Side-chain replacements in a nanobody against limonene-1,2-epoxide hydrolase

This site on limonene-1,2-epoxide hydrolase from Pseudomonadota mixes acidic and basic side chains with nonpolar ones. A binder faces the problem of covering the oily surfaces without stripping water from charges it cannot pair with. All structures and outcomes here are computed estimates that await experimental testing.

Target sequence: MTAPDDITALARRFFDAIEQGDIATVRAIYAPDAVIWHNTDELDSTPAENAEVLQGFIDRIRERRYENRRVDVFPGGFVQQHLLTGLHRNGQRLRLVACIVCRVSNGRITRLDEYFDSAAVAPWRA

Starting nanobody: EVQLVESGGGVVQPGGSLRLSCAASGFRLVFLIMYWYRQAAGIERELIASIDRFGFTYYVDSVKGRFTISRDNSENTMYLQMNSLRAEDTGLYYCARSSYGNGIFDPGDPNDPKYWGQGTLVTVSS

Predicted structure:
């Protein structure tokens, strides 16, 4: 079981890596058999599939920031709530309020469940 | 290796119906925007329908109410049901796939679609 301070540090490293566009660190933090899930489609994805989606995100959205991070550690994982902001290459400002629940084992994320309102991304698709 | 293989094209009388299939391999199509384009002789390819990972669809006005895009995620196959076919629907029909992240973060990537099938010919004639 990963210690609470180590879980807190893991959460910081994970989201900082996404801000920095550092997908290699994100991949290293996922366990090989990790599952990444989103409430919007309810589909399980692999670390490789998620890394491709994150690459697409990083390619399109600059000035990425996880603002107002609230991290609550529990035995075997953490919950992070935040406001994700950024600048889309089309000029729009991104604002996405989200809640992410992660399971952690042996210093790696074994499951990531992300919850957000799909309406928040609808203007990007128009 | 990413591959898209269309089938179901043929010759049909005006008012008739055809169903096109696009079998996908090398990726799970549920994570992407999937497209149908058509190309009449001497004209640039025209986007006629799309479906994104959330199930939102787009149709060009000329096919609305007559064509239906759908997918079967378990068979990794996309379809185009074409009803009430007209002579002007004659052309080469292509399925195509977005880059990862498009349709989540950006519906209008100018470098999309990234991957294309070979096309299947539809001829509507009496």
């Amino acid at each position: 079981m990963t210690a609470p301070d180590d879980i807190t540090a893991l959460a910081r490293r994970f989201f900082d890596a996404i801000e920095q566009g550092d997908i290699a660190t994100v991949r290293a933090i996922y366990a090989p058999d990790a599952v990444i899930w989103h409430n919007t489609d309810e589909l399980d994805s692999t670390p490789a599939e998620n890394a491709e989606v994150l690459q697409g995100f990083i390619d399109r959205i600059r000035e990425r920031r996880y603002e107002n991070r609230r991290v609550d550690v529990f035995p075997g994982g953490f919950v992070q709530q935040h406001l994700l902001t950024g600048l889309h290459r089309n000029g729009q400002r991104l604002r996405l309020v989200a809640c992410i629940v992660c399971r952690v084992s042996n210093g790696r994320i074994t499951r990531l469940d992300e919850y957000f309102d799909s309406a928040a991304v609808a203007p990007w698709r128009a | 290796e990413v591959q898209l293989v269309e089938s179901g094209g043929g010759v049909v009388q005006p008012g008739g119906s055809l169903r096109l299939s696009c079998a996908a391999s090398g990726f799970r199509l549920v994570f992407l925007i999937m497209y149908w384009y058509r190309q009449a002789a001497g004209i640039e390819r025209e986007l006629i329908a799309s479906i994104d990972r959330f199930g939102f669809t787009y149709y060009v006005d000329s096919v609305k109410g007559r064509f239906t895009i759908s997918r079967d995620n378990s068979e990794n196959t996309m379809y185009l049901q074409m009803n009430s076919l007209r002579a002007e629907d004659t052309g080469l029909y292509y399925c195509a796939r977005s880059s990862y992240g498009n349709g989540i973060f950006d519906p209008g990537d100018p470098n999309d679609p990234k991957y294309w099938g070979q096309g299947t010919l539809v001829t509507v004639s009496s």

Numbering is sequential along each chain, not by an antibody scheme. Each mutant is made from the best design so far, with replacements in the nanobody's binding loops, CDR1, CDR2 and CDR3.

1. What does Tyr100Ile do in CDR3? Result: The mutant ranks worse than the starting design. Tyr100 only grazes target Glu52 and Gly56, yet with isoleucine the nanobody cannot be placed reliably. Such light contacts do not explain the loss.

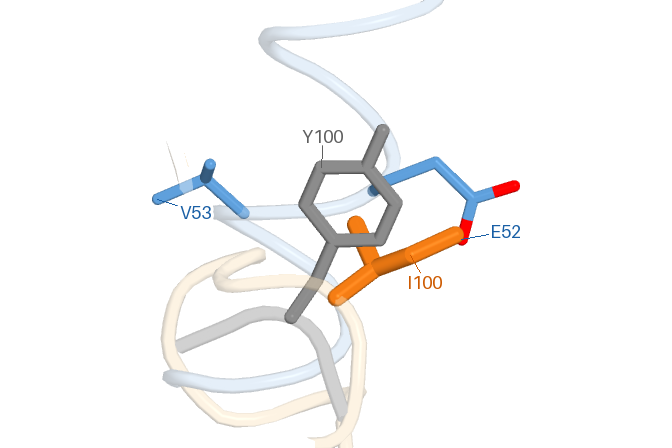
Tyr100Ile overlaid on the earlier pose near target Glu52 and Val53, with the old side chain gray, the new one orange and target residues blue. These views use one predicted model apiece and draw its polar contacts as dashes; the text counts only contacts that most of the models share.

2. How does Phe31Glu in CDR1 fare with Pro107Asp in CDR3? Result: It ranks far worse, and its pose is uncertain. Phe31 rests against target Leu43, Ser45 and Glu49, and Pro107 against target Arg125. A carboxylate at 31 may be repelled by Glu49, though either replacement could be responsible.

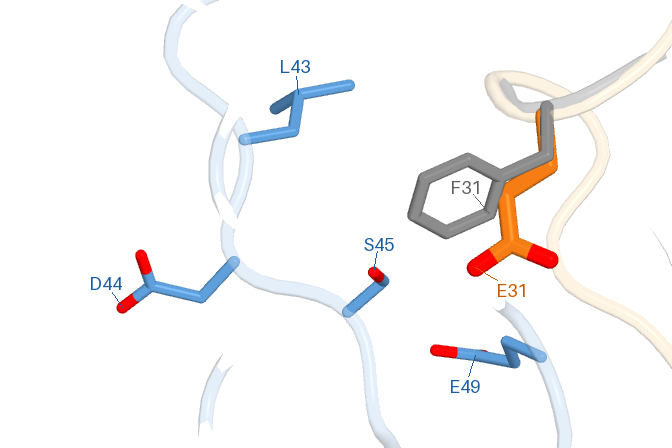
Phe31Glu overlaid on the earlier pose beside target Leu43, Ser45 and Glu49.

3. What follows from Gly103Leu and Asp106Gly in CDR3? Result: The pair ranks worse, with no dependable pose. Gly103 brushes target Arg125, while Asp106 forms salt bridges with target Arg60 and Arg89. Losing that charge, or adding bulk at 103, could account for the drop.

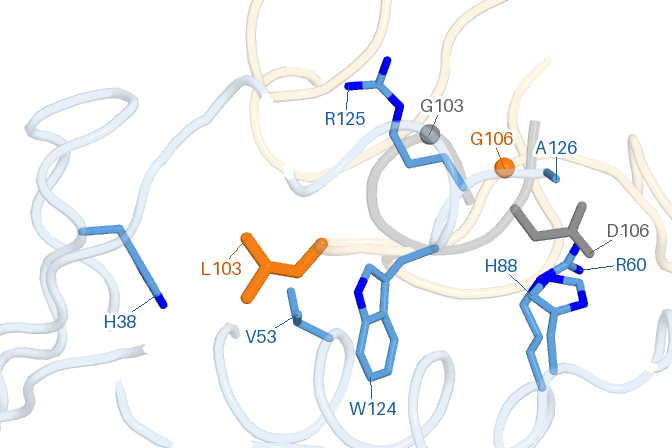
Gly103Leu and Asp106Gly near target His38, Arg60 and Arg125.

4. What about Val30Ile in CDR1? Result: This ranks far worse. Val30 sits against target Leu43, and isoleucine is just one carbon larger. The spot may be too tight for it, but there is no trustworthy pose to confirm a clash.

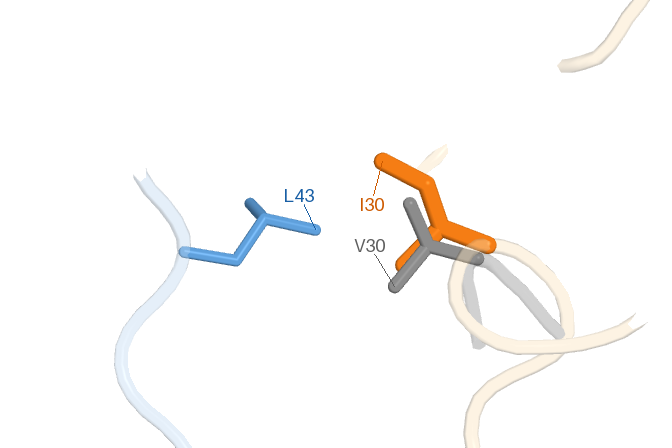
Val30Ile overlaid on the earlier pose beside target Leu43.

5. How does Phe54Trp in CDR2 combine with Phe105Lys and Asp109Gln in CDR3? Result: The combination ranks worse, and its placement is unresolved. Phe54 lies on target Thr40 and Arg125, Phe105 meets target Phe57 and Trp124, and Asp109 pairs with target Arg60 and Arg89. Putting a charge on a nonpolar patch and removing salt bridges are both plausible costs.

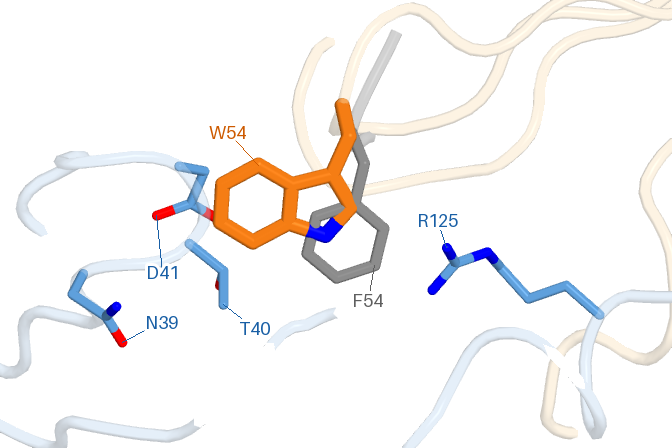
Phe54Trp overlaid on the earlier pose near target Thr40, Asp41 and Arg125.

6. What happens with Phe54Gln and Phe56Ile in CDR2, plus Gly108Val in CDR3? Result: The mutant ranks better and becomes the best design so far. Both rings leaned on target Arg125, which their successors only skim, and position 108 has no steady contact before or after. Binder Ile104 gains a backbone hydrogen bond to that arginine. The loops may settle differently around it, but no single replacement can be credited.

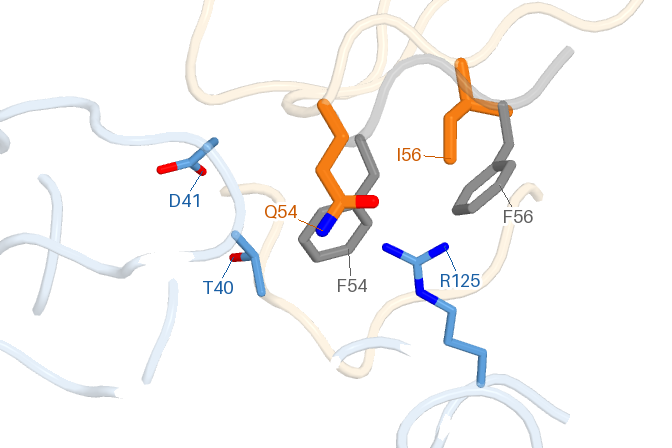
Phe54Gln and Phe56Ile near target Thr40, Asp41 and Arg125.

7. Where do Arg53Asn and Gln54Leu in CDR2 leave the design? Result: It ranks far worse. Arg53 forms a salt bridge with target Asp41, which the shorter, neutral asparagine hardly reaches. Position 54 stays in light contact, while binder Ile104 loses its hold on target Phe116, Val121 and Arg125. These losses appear to outweigh a salt bridge gained between binder Asp109 and target Arg89.

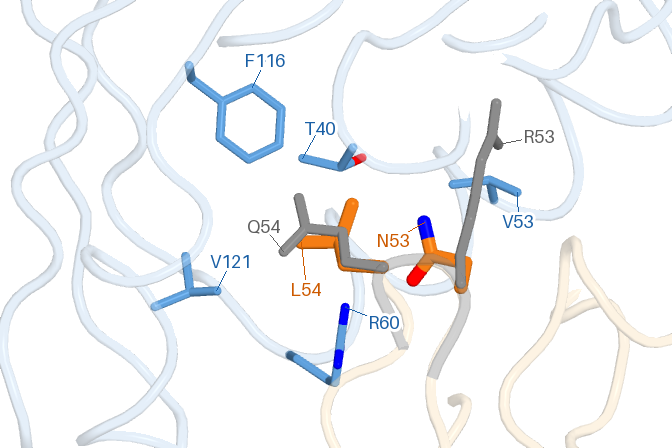
Arg53Asn and Gln54Leu, with the old binder overlaid on the new pose, near target Thr40, Phe116 and Val121.

8. What is the effect of Asn102Ser in CDR3? Result: It ranks far better and is carried forward. Both side chains merely brush target Val53, but binder Tyr100 now lies against target Asp59 and Arg60, and binder Gly101 hydrogen-bonds to target Glu52, backbone to backbone. The smaller serine may let the loop seat more closely, although binder Ile104 gives up its hydrogen bond to target Arg125.

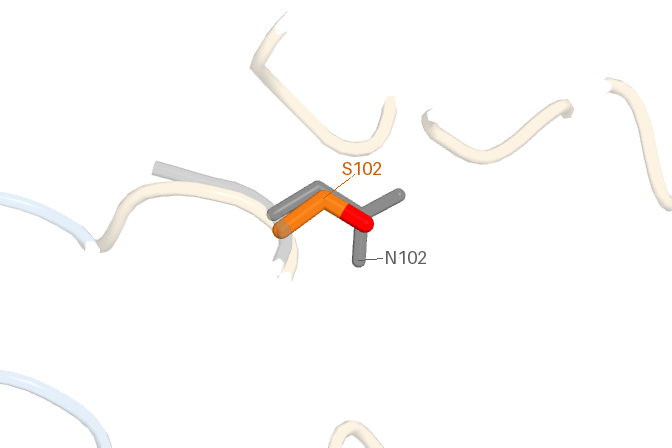
Asn102Ser, with no target residue close enough to be drawn.

9. How do Ile104Val and Pro107Asp fare in CDR3? Result: Together they rank far worse, with no reliable pose. Ile104 nestles against target Phe116 and Val121, whereas Pro107 only skims target Arg60 and Arg125. Valine may underfill the nonpolar patch, and losing proline may loosen the loop.

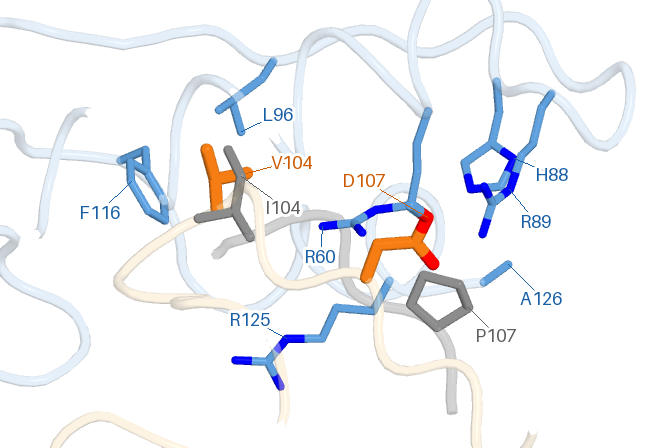
Ile104Val and Pro107Asp near target Arg60, Phe116 and Arg125.

10. What comes of Leu32His in CDR1 with Gln54Phe in CDR2? Result: The mutant ranks better, and both replacements are kept. His32 hydrogen-bonds to target Glu52, which leucine scarcely touched. Phe54 covers target Thr40, Phe116 and Val121 in place of glutamine's faint contacts, and binder Ile56 now meets target Val121 and Arg125. The polar pairing and the added nonpolar contact may both help.

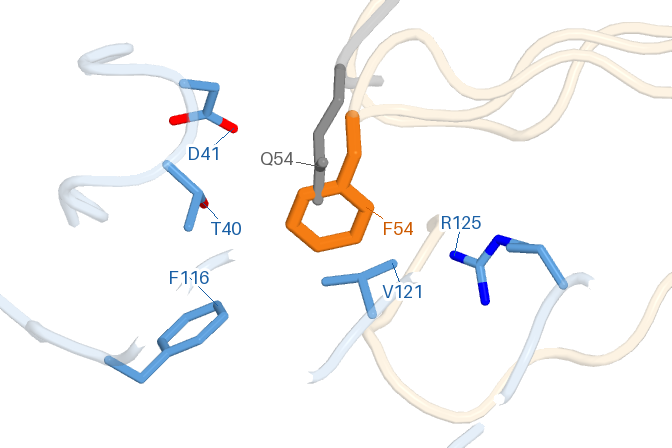
Gln54Phe near target Thr40, Phe116 and Val121.

11. What does Phe31Gly do in CDR1? Result: The design ranks far worse. The ring's contacts with target Leu43, Ser45 and Glu49 vanish, and binder Arg53 loses a hydrogen bond to target His38. Contacts gained elsewhere do not compensate, suggesting that Phe31 anchors this loop.

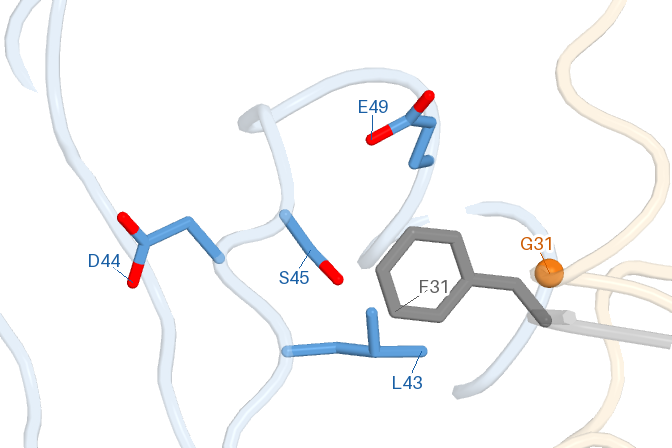
Phe31Gly beside target Leu43, Ser45 and Glu49.

12. And Phe31His in CDR1 with Ser102Lys in CDR3? Result: This pair ranks far worse and cannot be placed with confidence. Histidine offers a smaller, more polar ring where Phe31 covers target Leu43. Lysine adds length and positive charge where Ser102 grazes target Val53 and Arg125. Either could be unfavorable.

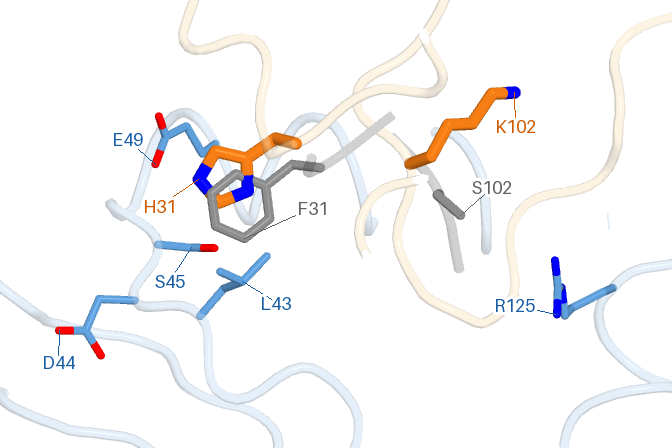
Phe31His and Ser102Lys with target Leu43, Glu49 and Arg125.

13. How does Arg53Leu in CDR2 fare with Gly103Thr and Asp106Ile in CDR3? Result: The mutant ranks far worse, its pose in doubt. Arg53 and Asp106 form salt bridges with target Asp41 and Arg60, respectively, which nonpolar side chains cannot preserve. Threonine might also disturb the backbone hydrogen bond from Gly103 to target Arg125.

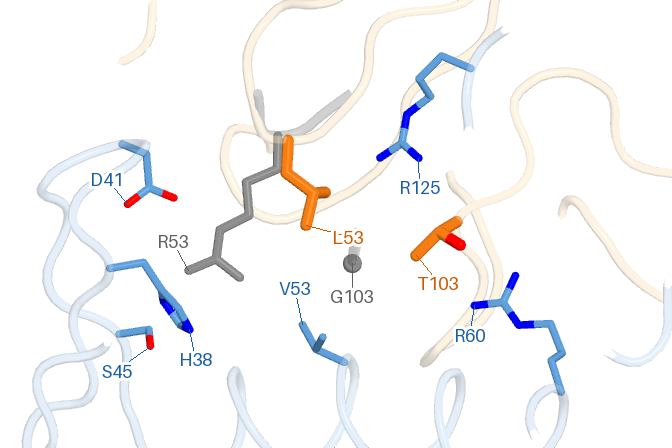
Arg53Leu and Gly103Thr overlaid on the earlier pose near target His38, Asp41 and Arg125.

14. What happens with Ile56Leu in CDR2, plus Tyr100Arg and Ser102Gln in CDR3? Result: The set ranks far worse. Leu56 loses isoleucine's contacts with target Val121 and Arg125. Arg100 forms a salt bridge with target Asp59 but lacks tyrosine's packing against target Gly56 and Arg60, while Gln102 makes little contact. Binder His32 and Gly101 lose their hydrogen bonds to target Glu52, so the new charge pair seems not to repay the poorer fit.

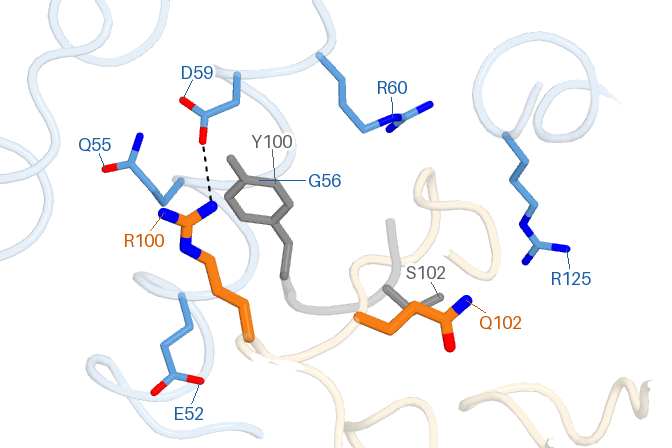
Tyr100Arg and Ser102Gln near target Glu52, Asp59 and Arg60.

15. What about Phe31Asn, Ile56Met and Gly101Arg, one in each loop? Result: They rank far worse and yield no dependable pose. Phe31 and Ile56 cover target Leu43 and Val121, respectively, and Gly101 bonds to the backbone of target Glu52. Loss of the ring or crowding at 101 may contribute, but the effects cannot be separated.

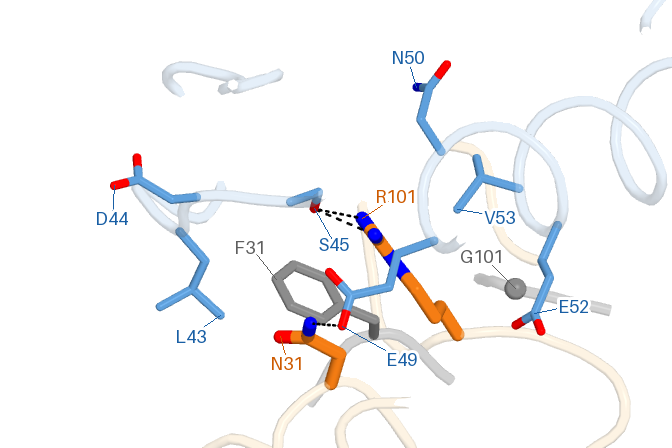
Phe31Asn and Gly101Arg near target Leu43, Glu49 and Glu52.

16. What follows from Phe54Gly in CDR2 with Tyr100His in CDR3? Result: This mutant ranks far worse. Glycine gives up the ring's packing on target Thr40, Phe116 and Val121. His100 keeps the hydrogen bond to target Asp59 but no longer rests on target Arg60. The reduced coverage at both positions is a likely cause.

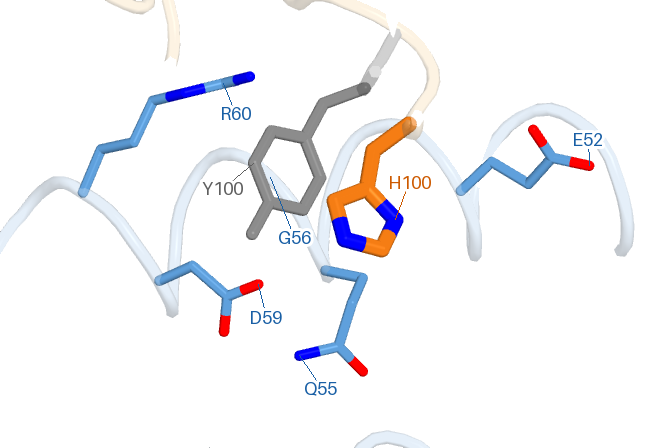
Tyr100His near target Gln55, Gly56, Asp59 and Arg60.

The best design overall is mutant 10, which ranks far better than the start and has a confidently predicted interface. It carries Leu32His, Phe56Ile, Asn102Ser and Gly108Val, with position 54 back to phenylalanine.

Final sequence: EVQLVESGGGVVQPGGSLRLSCAASGFRLVFHIMYWYRQAAGIERELIASIDRFGITYYVDSVKGRFTISRDNSENTMYLQMNSLRAEDTGLYYCARSSYGSGIFDPVDPNDPKYWGQGTLVTVSS

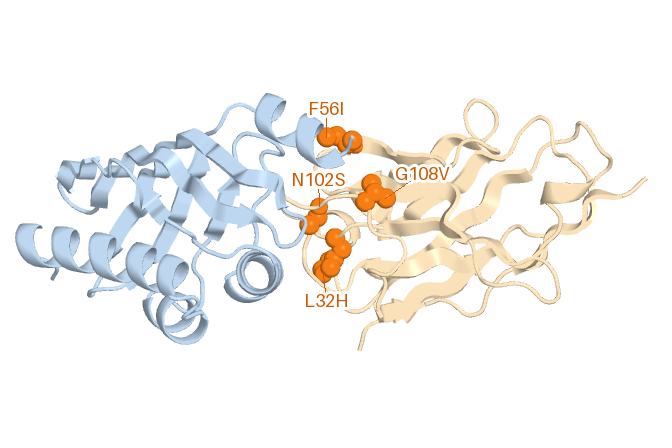
The final complex, with the target pale blue, the binder pale orange and side chains that differ from the start as orange spheres.

What does this target want from a binder? The predictions favor close-fitting nonpolar side chains: Val30 and Phe31 on target Leu43, Phe54 and Ile104 on target Phe116 and Val121, Ile56 beside them, and Phe105 against target Phe57 and Trp124. In CDR3 they also favor an aromatic Tyr100 along the helix bearing target Asp59, followed by small residues at 101 to 103. Complementary polar groups complete the modelled interface, with binder Arg28, His32 and Arg53 facing target Glu49, Glu52 and Asp41, and binder Asp52 and Asp106 facing target Arg125 and Arg60.

Single replacements support Val30, Phe31, Tyr100 and Ser102, while the other preferences rest on combined replacements or modelled contacts alone. The predictions argue against enlarging position 30, removing the ring at 31, crowding 101 to 103, neutralizing 53 or 106, or exchanging Pro107 for aspartate.